# Nanobody substitutions against a DinB family protein

The target is a DinB family protein from Gemmatimonadales, possibly a single domain of it.

Target sequence: MRHPRLAALAALVVVSAASAAPAQAQTMLTKDGFIAILGTQKAFILKYIDAAPDSMLGFRPTPGVRTFAEQIEHASGSDAIITHFIVTGSFAGVPAMGDSTVYRRNKAALRDFATKSIDHATDMIRGLTEAQLNAEITLFGNKLTRSRGLMMLIDHFAWTLGQTVPYLRLNKVTPPAYSPF

Starting nanobody, numbered sequentially along the chain: QVQLVESGGGLVQTGDSLRLSCAASGRNFEEYAFGWFRQAPGKERELVAAIEWFTDSTYYADFAKGRFTISRDNAKNMLYLRMSSLKPEDTAVYYCAATDLLASDYGEDSFAYWGQGTQVTVSS

Folding the sequences together gives this model.
């Protein structure tokens, strides 16, 4: 009777070289996450427009800054135009969102401009796949993902809209409550 | 990354019109916001007008409204300032400026690129 004992298992230790993750590879949010934030932006900016009396639309607190209506135009218009560029690589084909000689002096027209602008940005993002959202583009001479470019627009919108709080206070208007959720 | 060269300055009389030009070279012209600034002797440099890089939306200093028009021609890489009803107070060096940043305002520190300026002199 022969005893079979012990095949030596040679453990092959495979040392995997960890590859460095691509710099800038962080996904900021999903497509639906960005669309949800744009919905919050729309709700915020419409509250700010609604709080301001018509007489305030042309108010400029000091030379070299935008008027109240121009701040609203800049916040919402940047979302439309820069998102369009982030998605398509071009400024061509951005729809008309309004007549600035009208909406800078009329709340209903300004409200319509802001609505159309943010809705255009939302529609552009909705057309992306998640792979396209994470793809690299060139924006203002910088290489970054679409998702990082869209995150920069979120910061820009909050920064621009937040500048209107002193405008409202200087005109004895209570600003809308800040609710980022 | 963009070079700016102003032209079209000179000596004019009160009530005259003058068009300043700014030629841009380098990166894509349509990706910049532009401004015209001026500096009179003994004064700080001040904004005259600005134009957004995406909507062609324009902004004017109060003294410029109704008299000055900023415009851009993306095909020619040209920025313009048409000045009408000129006054002796409009005598200054006029500067073209550009930014490729999302500027928080139109203060001179929001502009990264500057031309060397063109003299406008308005006589009585």
């Amino acid at each position: 009777m022969r005893h079979p004992r012990l095949a030596a298992l040679a453990a092959l230790v495979v040392v995997s070289a960890a590859s460095a993750a691509p710099a800038q590879a962080q996904t900021m949010l999903t497509k639906d996450g960005f669309i949800a934030i744009l919905g919050t932006q729309k709700a915020f900016i419409l509250k700010y427009i609604d709080a301001a009396p018509d007489s305030m639309l042309g108010f400029r607190p000091t030379p070299g800054v935008r008027t109240f209506a121009e701040q609203i135009e800049h916040a919402s218009g940047s979302d439309a135009i820069i998102t369009h560029f982030i998605v398509t690589g071009s400024f061509a084909g951005v729809p008309a969102m309004g007549d600035s000689t009208v909406y800078r002096r009329n709340k209903a027209a300004l409200r319509d401009f802001a609505t159309k602008s943010i809705d255009h940005a939302t529609d552009m993002i909705r057309g992306l796949t998640e792979a396209q959202l994470n793809a690299e583009i060139t924006l203002f001479g910088n290489k970054l993902t679409r998702s990082r470019g869209l995150m920069m627009l979120i910061d820009h919108f909050a920064w621009t809209l937040g500048q209107t709080v002193p405008y409202l206070r200087l005109n004895k208007v209570t600003p809308p409550a800040y609710s980022p959720f | 990354q963009v070079q700016l060269v102003e032209s079209g300055g000179g000596l004019v009389q009160t009530g005259d019109s003058l068009r300043l030009s700014c030629a841009a070279s380098g990166r894509n012209f349509e990706e910049y916001a532009f401004g015209w600034f001026r500096q009179a002797p003994g004064k700080e440099r001040e904004l005259v007008a600005a134009i957004e890089w995406f909507t062609d939306s324009t902004y004017y200093a109060d003294f410029a409204k109704g008299r000055f028009t900023i415009s851009r021609d993306n095909a020619k890489n040209m920025l313009y300032l048409r000045m009408s009803s000129l006054k002796p107070e409009d005598t200054a060096v006029y500067y073209c400026a550009a930014t490729d940043l999302l500027a928080s305002d139109y203060g001179e520190d929001s502009f990264a690129y500057w031309g060397q300026g063109t003299q406008v002199t308005v006589s009585s």

All structures and binding effects here are model predictions, and experiments might show otherwise.

## Round 1: Y59→F/D105→N

Binder Y59 in CDR2 grazes target E70, and D105 in CDR3 rests against target V65. The binder is changed by Y59→F/D105→N, with no net effect on predicted binding.

F59 still grazes E70, while N105 only brushes target G64 and R66. Binder A103 gains a backbone hydrogen bond to target H74. Both substitutions preserve shape, which may explain the tolerance. The starting design remains the current lead.

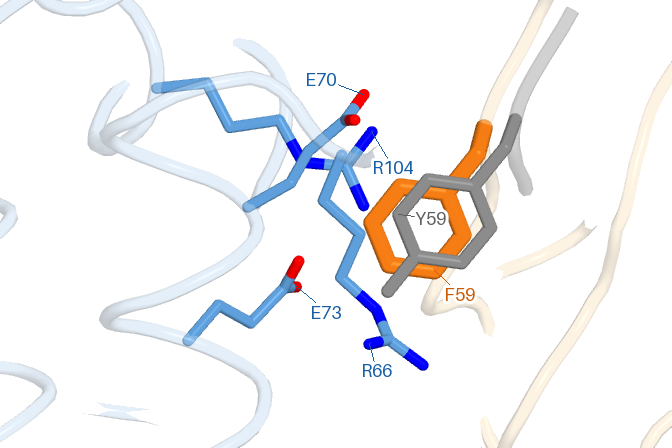
Y59→F near target R66, E70, E73 and R104, with the old side chain gray, the new one orange and target residues blue. Each close-up shows one of several predicted models, with close polar atoms joined by dashes; some don't hold up in repeat predictions, and the text doesn't count them.

## Round 2: L101→I

Binder L101 in CDR3 has no steady contact with the target. L101→I makes predicted binding no different.

I101 finds no partner either, and binder T55 loses its packing on target I81. Exchanging similar hydrophobic side chains seems to matter little here, and L101 stays.

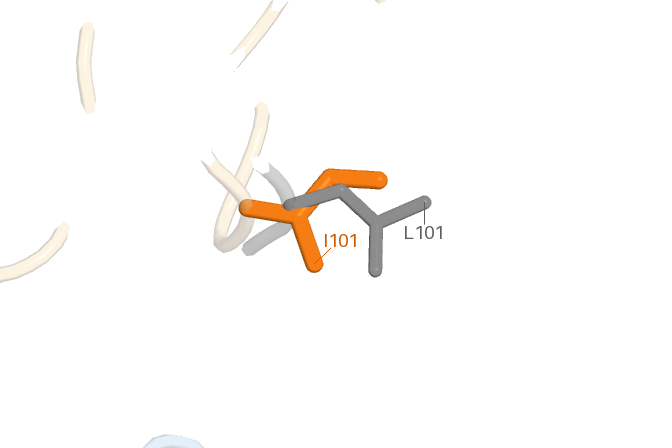
L101→I, with no target residue near enough to draw.

## Round 3: R27→K/F54→I/L102→D/D105→N

Binder R27 in CDR1 has no lasting contact, and F54 in CDR2 skims target I81. In CDR3, L102 packs against target F140 and H156, and D105 against V65. When R27→K/F54→I/L102→D/D105→N is introduced into the current lead, predicted binding is greatly weakened.

The variant has no reliable placement on the target and is dropped. A charge in place of the packed leucine is a plausible cause, though it is not tested alone.

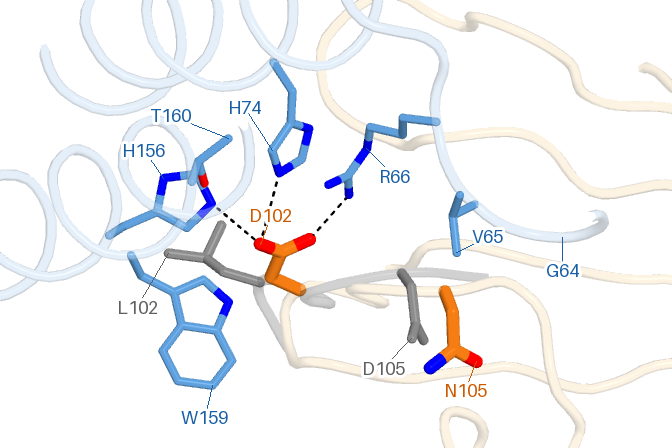
L102→D/D105→N, shown with target V65, R66, H74, H156 and W159.

## Round 4: E30→S/D105→I

Binder E30 in CDR1 lies against target F91, and D105 against target V65. The predicted affinity of the E30→S/D105→I variant comes out far behind the current lead.

S30 and I105 only graze target F91 and R66, respectively. Binder S57 and L102 gain hydrogen bonds, but binder S104 loses its backbone bond to R66, and T55 leaves target I81. The loosened hold around R66 may outweigh the gains. Neither substitution is kept.

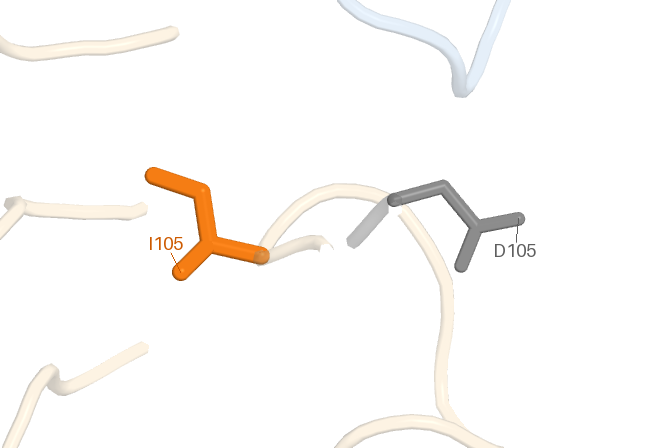
D105→I, with the old binder laid onto the new pose and no target residue in range.

## Round 5: R27→S

Binder R27 has no steady partner on the target. Here is the call for R27→S: predicted binding is flat.

Serine makes no steady contact either, suggesting that the long, positive side chain contributes little. The current lead is unchanged.

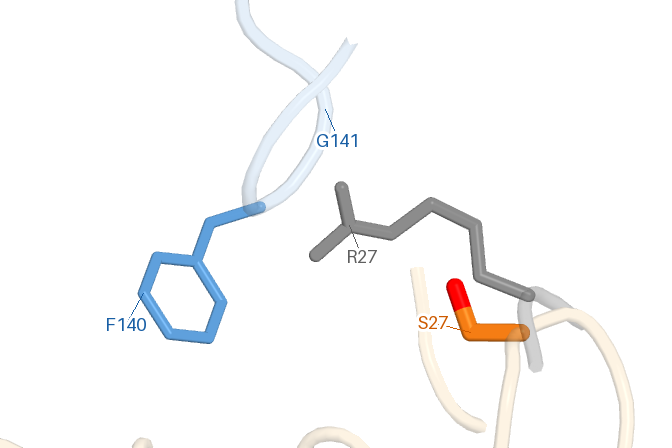
R27→S near target F140 and G141.

## Round 6: D105→I

The binder is changed by D105→I alone, at the residue resting on target V65. What follows for predicted binding is impairment.

I105 has no stable contact. Binder Y106 gains packing on target G64 and V65, but the backbone bond from binder S104 to target R66 disappears again. A branched hydrophobic residue may suit this stretch of CDR3 less well than aspartate or asparagine. D105 stays.

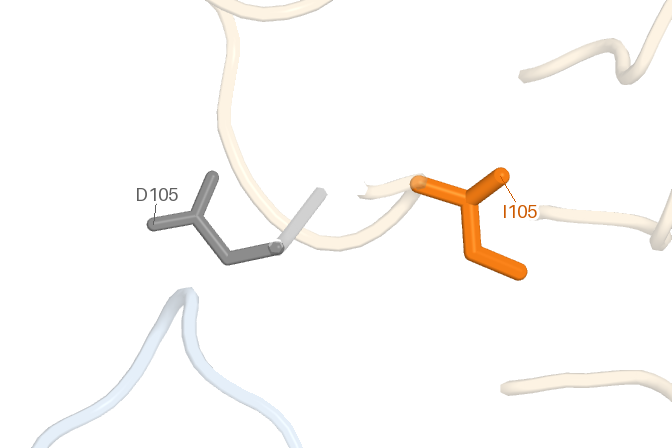
D105→I, with the old binder overlaid on the new pose and no target residue close enough to show.

## Round 7: D105→T/Y106→S

Binder D105 touches target V65, while its CDR3 neighbor Y106 packs on target R66 and forms a backbone-to-backbone hydrogen bond with target G64. D105→T/Y106→S makes predicted binding much weaker.

No trustworthy pose emerges, and the pair is discarded. Losing the ring against arginine could be responsible, as could the branched threonine.

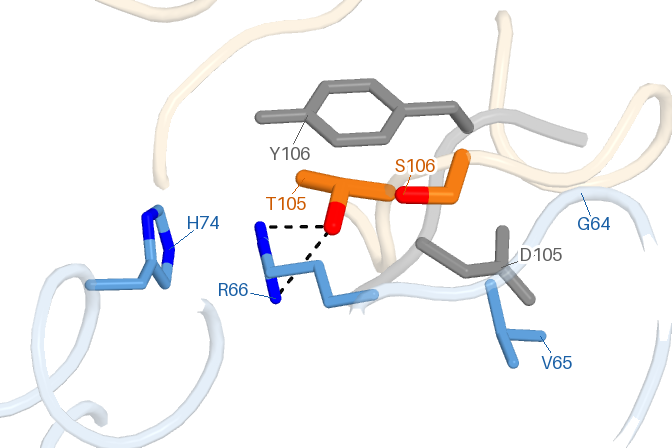
D105→T/Y106→S, shown with target G64, V65, R66 and H74.

## Round 8: Y106→F

Binder Y106 holds target G64 through its backbone and leans on target R66. When Y106→F is introduced into the current lead, predicted binding is improved.

F106 keeps both interactions, while binder W53 loses packing on target I82. The hydroxyl appears dispensable, although the contacts do not explain the gain. This variant becomes the current lead.

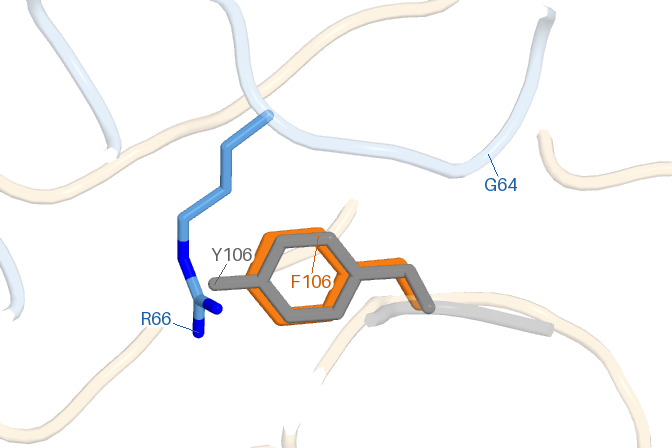
Y106→F beside target G64 and R66.

## Round 9: E30→G/A33→I

In the binder's CDR1, E30 packs on target F91 and A33 has no steady contact. The predicted affinity of the E30→G/A33→I variant comes out ahead.

G30 barely reaches F91, and I33 brushes target R66. Binder D100 now packs on target F140, and binder S104 hydrogen-bonds to target W159. Binder E52 loses its salt bridge to R66 and a hydrogen bond to target H74. The pair may help indirectly by reseating CDR3, and both substitutions are carried forward.

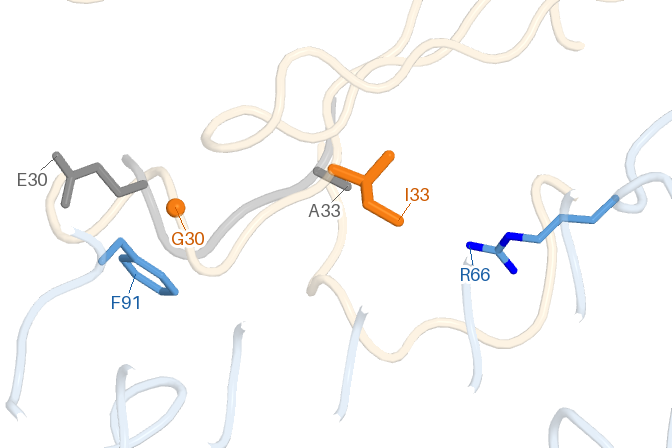
E30→G/A33→I with target R66 and F91.

## Round 10: F106→W

Binder F106 packs on target G64 and R66 and keeps its backbone bond to G64. Here is the call for F106→W: predicted binding is down.

Tryptophan retains the bond and the R66 contact but no longer packs on G64. The larger ring probably fits this target loop less closely, so F106 stays.

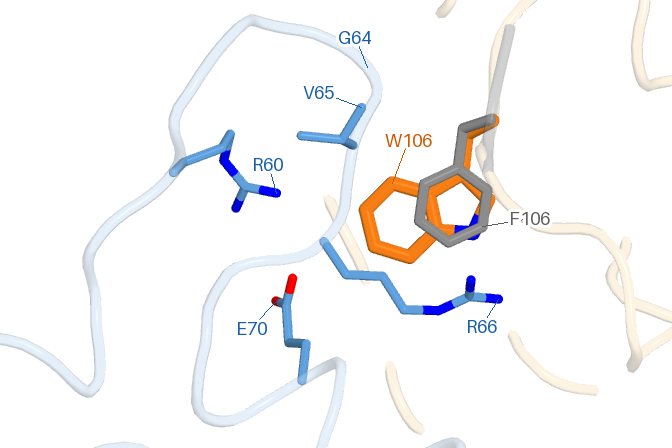
F106→W among target R60, G64, V65, R66 and E70.

## Round 11: S57→M/L101→Y/L102→M/D105→N

Binder S57 in CDR2 hydrogen-bonds to target E73 and R104. Binder L101 now touches target I82, and D105 touches V65. Binder L102 packs on target F140 and H156, with a backbone bond to H156. The binder is changed by S57→M/L101→Y/L102→M/D105→N, and predicted binding is impaired.

M57 merely packs on E73, and M102 keeps only the H156 packing. Y101 adds target H74, and N105 stays on V65. Lost hydrogen bonds and reduced F140 contact are likely costs, but no single substitution can be blamed. The set is dropped.

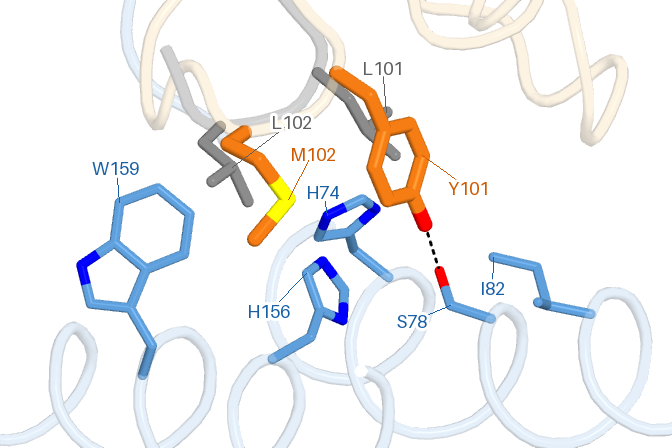
L101→Y/L102→M near target H74, S78, I82, H156 and W159, with the old binder laid onto the new pose.

## Round 12: D100→F/F106→S

In the binder's CDR3, D100 sits against target F140, and F106 engages target G64 and R66. D100→F/F106→S makes predicted binding far weaker.

F100 still meets F140, but S106 only grazes G64, losing the backbone bond and the R66 packing. Both variants carrying S106 fare badly, which suggests a need for the ring, though neither isolates it. The current lead stands.

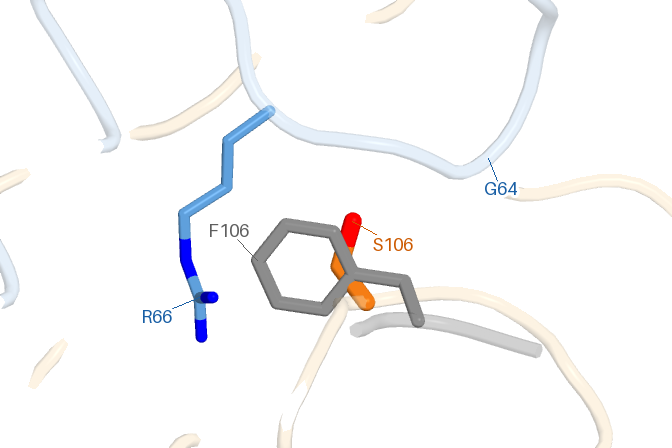
F106→S beside target G64 and R66.

## Round 13: D100→N/S104→D

Binder D100 packs on target F140. Binder S104 has a backbone hydrogen bond to target R66 and a hydrogen bond to target W159. When D100→N/S104→D is introduced, predicted binding is improved.

All these contacts persist. Binder L101 also reaches target I81, and binder A103 gains a backbone bond to target H74. Aspartate may accept the tryptophan's hydrogen bond better, or a neutral amide may suit F140. Both substitutions join the current lead.

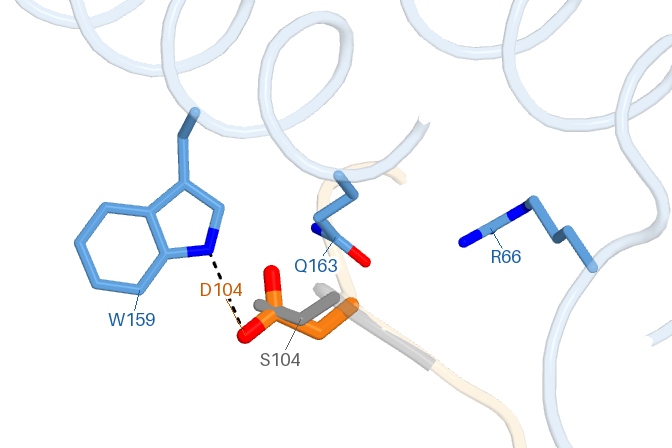
S104→D with target R66, W159 and Q163.

## Round 14: L101→W/L102→Y

Binder L101 packs on target I81 and I82. Binder L102 nestles among target F140, M152, L153 and H156, with a backbone bond to H156. The predicted affinity of the L101→W/L102→Y variant comes out behind.

W101 spreads from I82 across to F140, M152 and H156, while Y102 only skims target H74 and H156. The binder's CDR1 also loses packing on target F85 and F91. The bulky pair seems to displace a better arrangement, so both leucines stay.

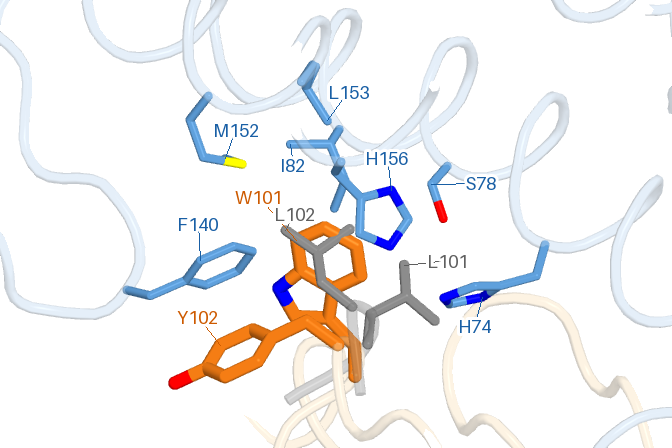
L101→W/L102→Y among target H74, I82, F140, M152, L153 and H156.

## Round 15: G30→N/L101→F

Binder G30 grazes target F91, and L101 contacts target I81 and I82. Here is the call for G30→N/L101→F: predicted binding is down.

N30 has no steady partner, and F101 keeps only I82. The binder's CDR2 gains contacts, but its CDR1 loses packing on target F85 and the hydrogen bond from binder E31 to the backbone of target F140. Either substitution could be unsettling CDR1, and neither is kept.

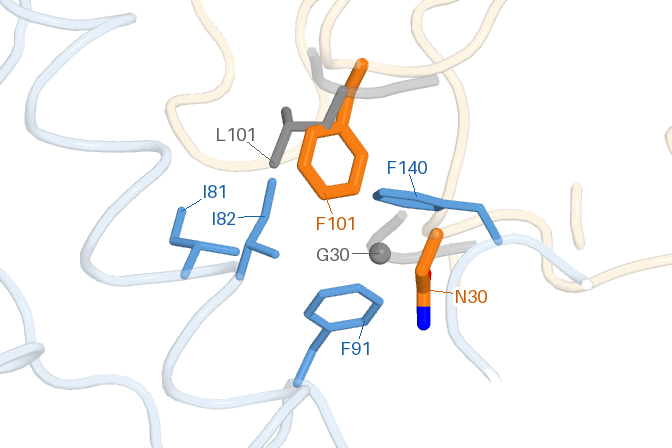
G30→N/L101→F with target I81, I82, F91 and F140.

## Round 16: A103→T

Binder A103 in CDR3 bonds through its backbone to target R66 and H74. The binder is changed by A103→T, with no net effect on predicted binding.

Threonine keeps both bonds, presumably because they depend little on the side chain. A103 stays.

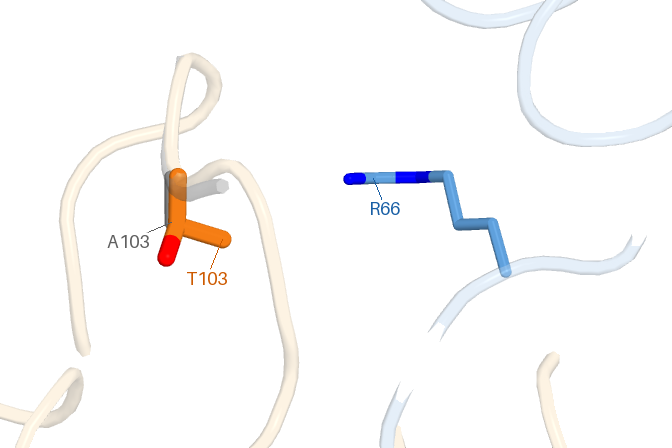
A103→T beside target R66.

## Round 17: E31→F/F54→V/T99→G/D109→E

Binder E31 in CDR1 packs on target F85, F91 and F140 and hydrogen-bonds to the F140 backbone. Binder F54 now lies on target F91 and V94, while T99 and D109 in CDR3 have no steady contacts. E31→F/F54→V/T99→G/D109→E makes predicted binding stronger.

F31 gives up the hydrogen bond but keeps all three rings and adds target L139. V54 preserves the packing at its position, and G99 and E109 still have no steady partners. Elsewhere, binder Y59 gains packing on target R104, and binder L102 a backbone bond to target H74. Replacing a charge with a ring in an aromatic patch is a plausible benefit, though it is not isolated. All four are kept.

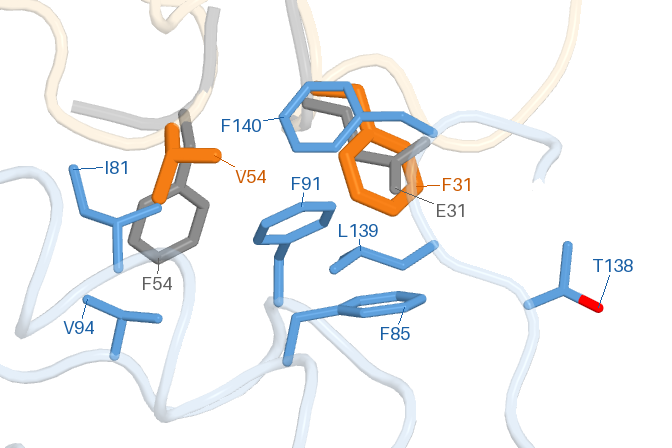
E31→F/F54→V with target F85, F91, V94, L139 and F140.

## The final design

The round 17 variant is the overall best, with a confidently modelled interface and far better predicted binding than the start. It carries E30→G/E31→F/A33→I/F54→V/T99→G/D100→N/S104→D/Y106→F/D109→E.

Final sequence: QVQLVESGGGLVQTGDSLRLSCAASGRNFGFYIFGWFRQAPGKERELVAAIEWVTDSTYYADFAKGRFTISRDNAKNMLYLRMSSLKPEDTAVYYCAAGNLLADDFGEESFAYWGQGTQVTVSS

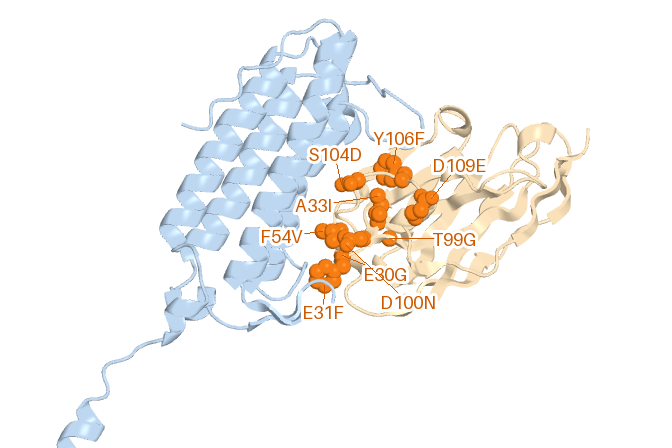
The final complex, with the target pale blue, the binder pale orange and side chains that differ from the start as orange spheres.

## What this target wants

Along the target's G64–R66 loop, the predictions favor backbone hydrogen bonds from binder positions 103, 104 and 106. Phenylalanine at 106 beats both tyrosine and tryptophan. Position 105 is best left as aspartate, with asparagine apparently tolerated, and 103 accepts alanine or threonine.

On the target's nonpolar surfaces, the favored design places binder F31 among F85, F91, L139 and F140, V54 on F91 and V94, L101 on I82, and L102 against F140, M152 and H156. Small polar binder residues add hydrogen bonds: S57 to target E73 and R104, and D104 to target W159. Support for most of these choices comes from combined substitutions.

The predictions argue against isoleucine at binder position 105 and tryptophan at 106. With less certainty, they also disfavor serine at 106, aromatic residues at 101, and replacing L102 or S57.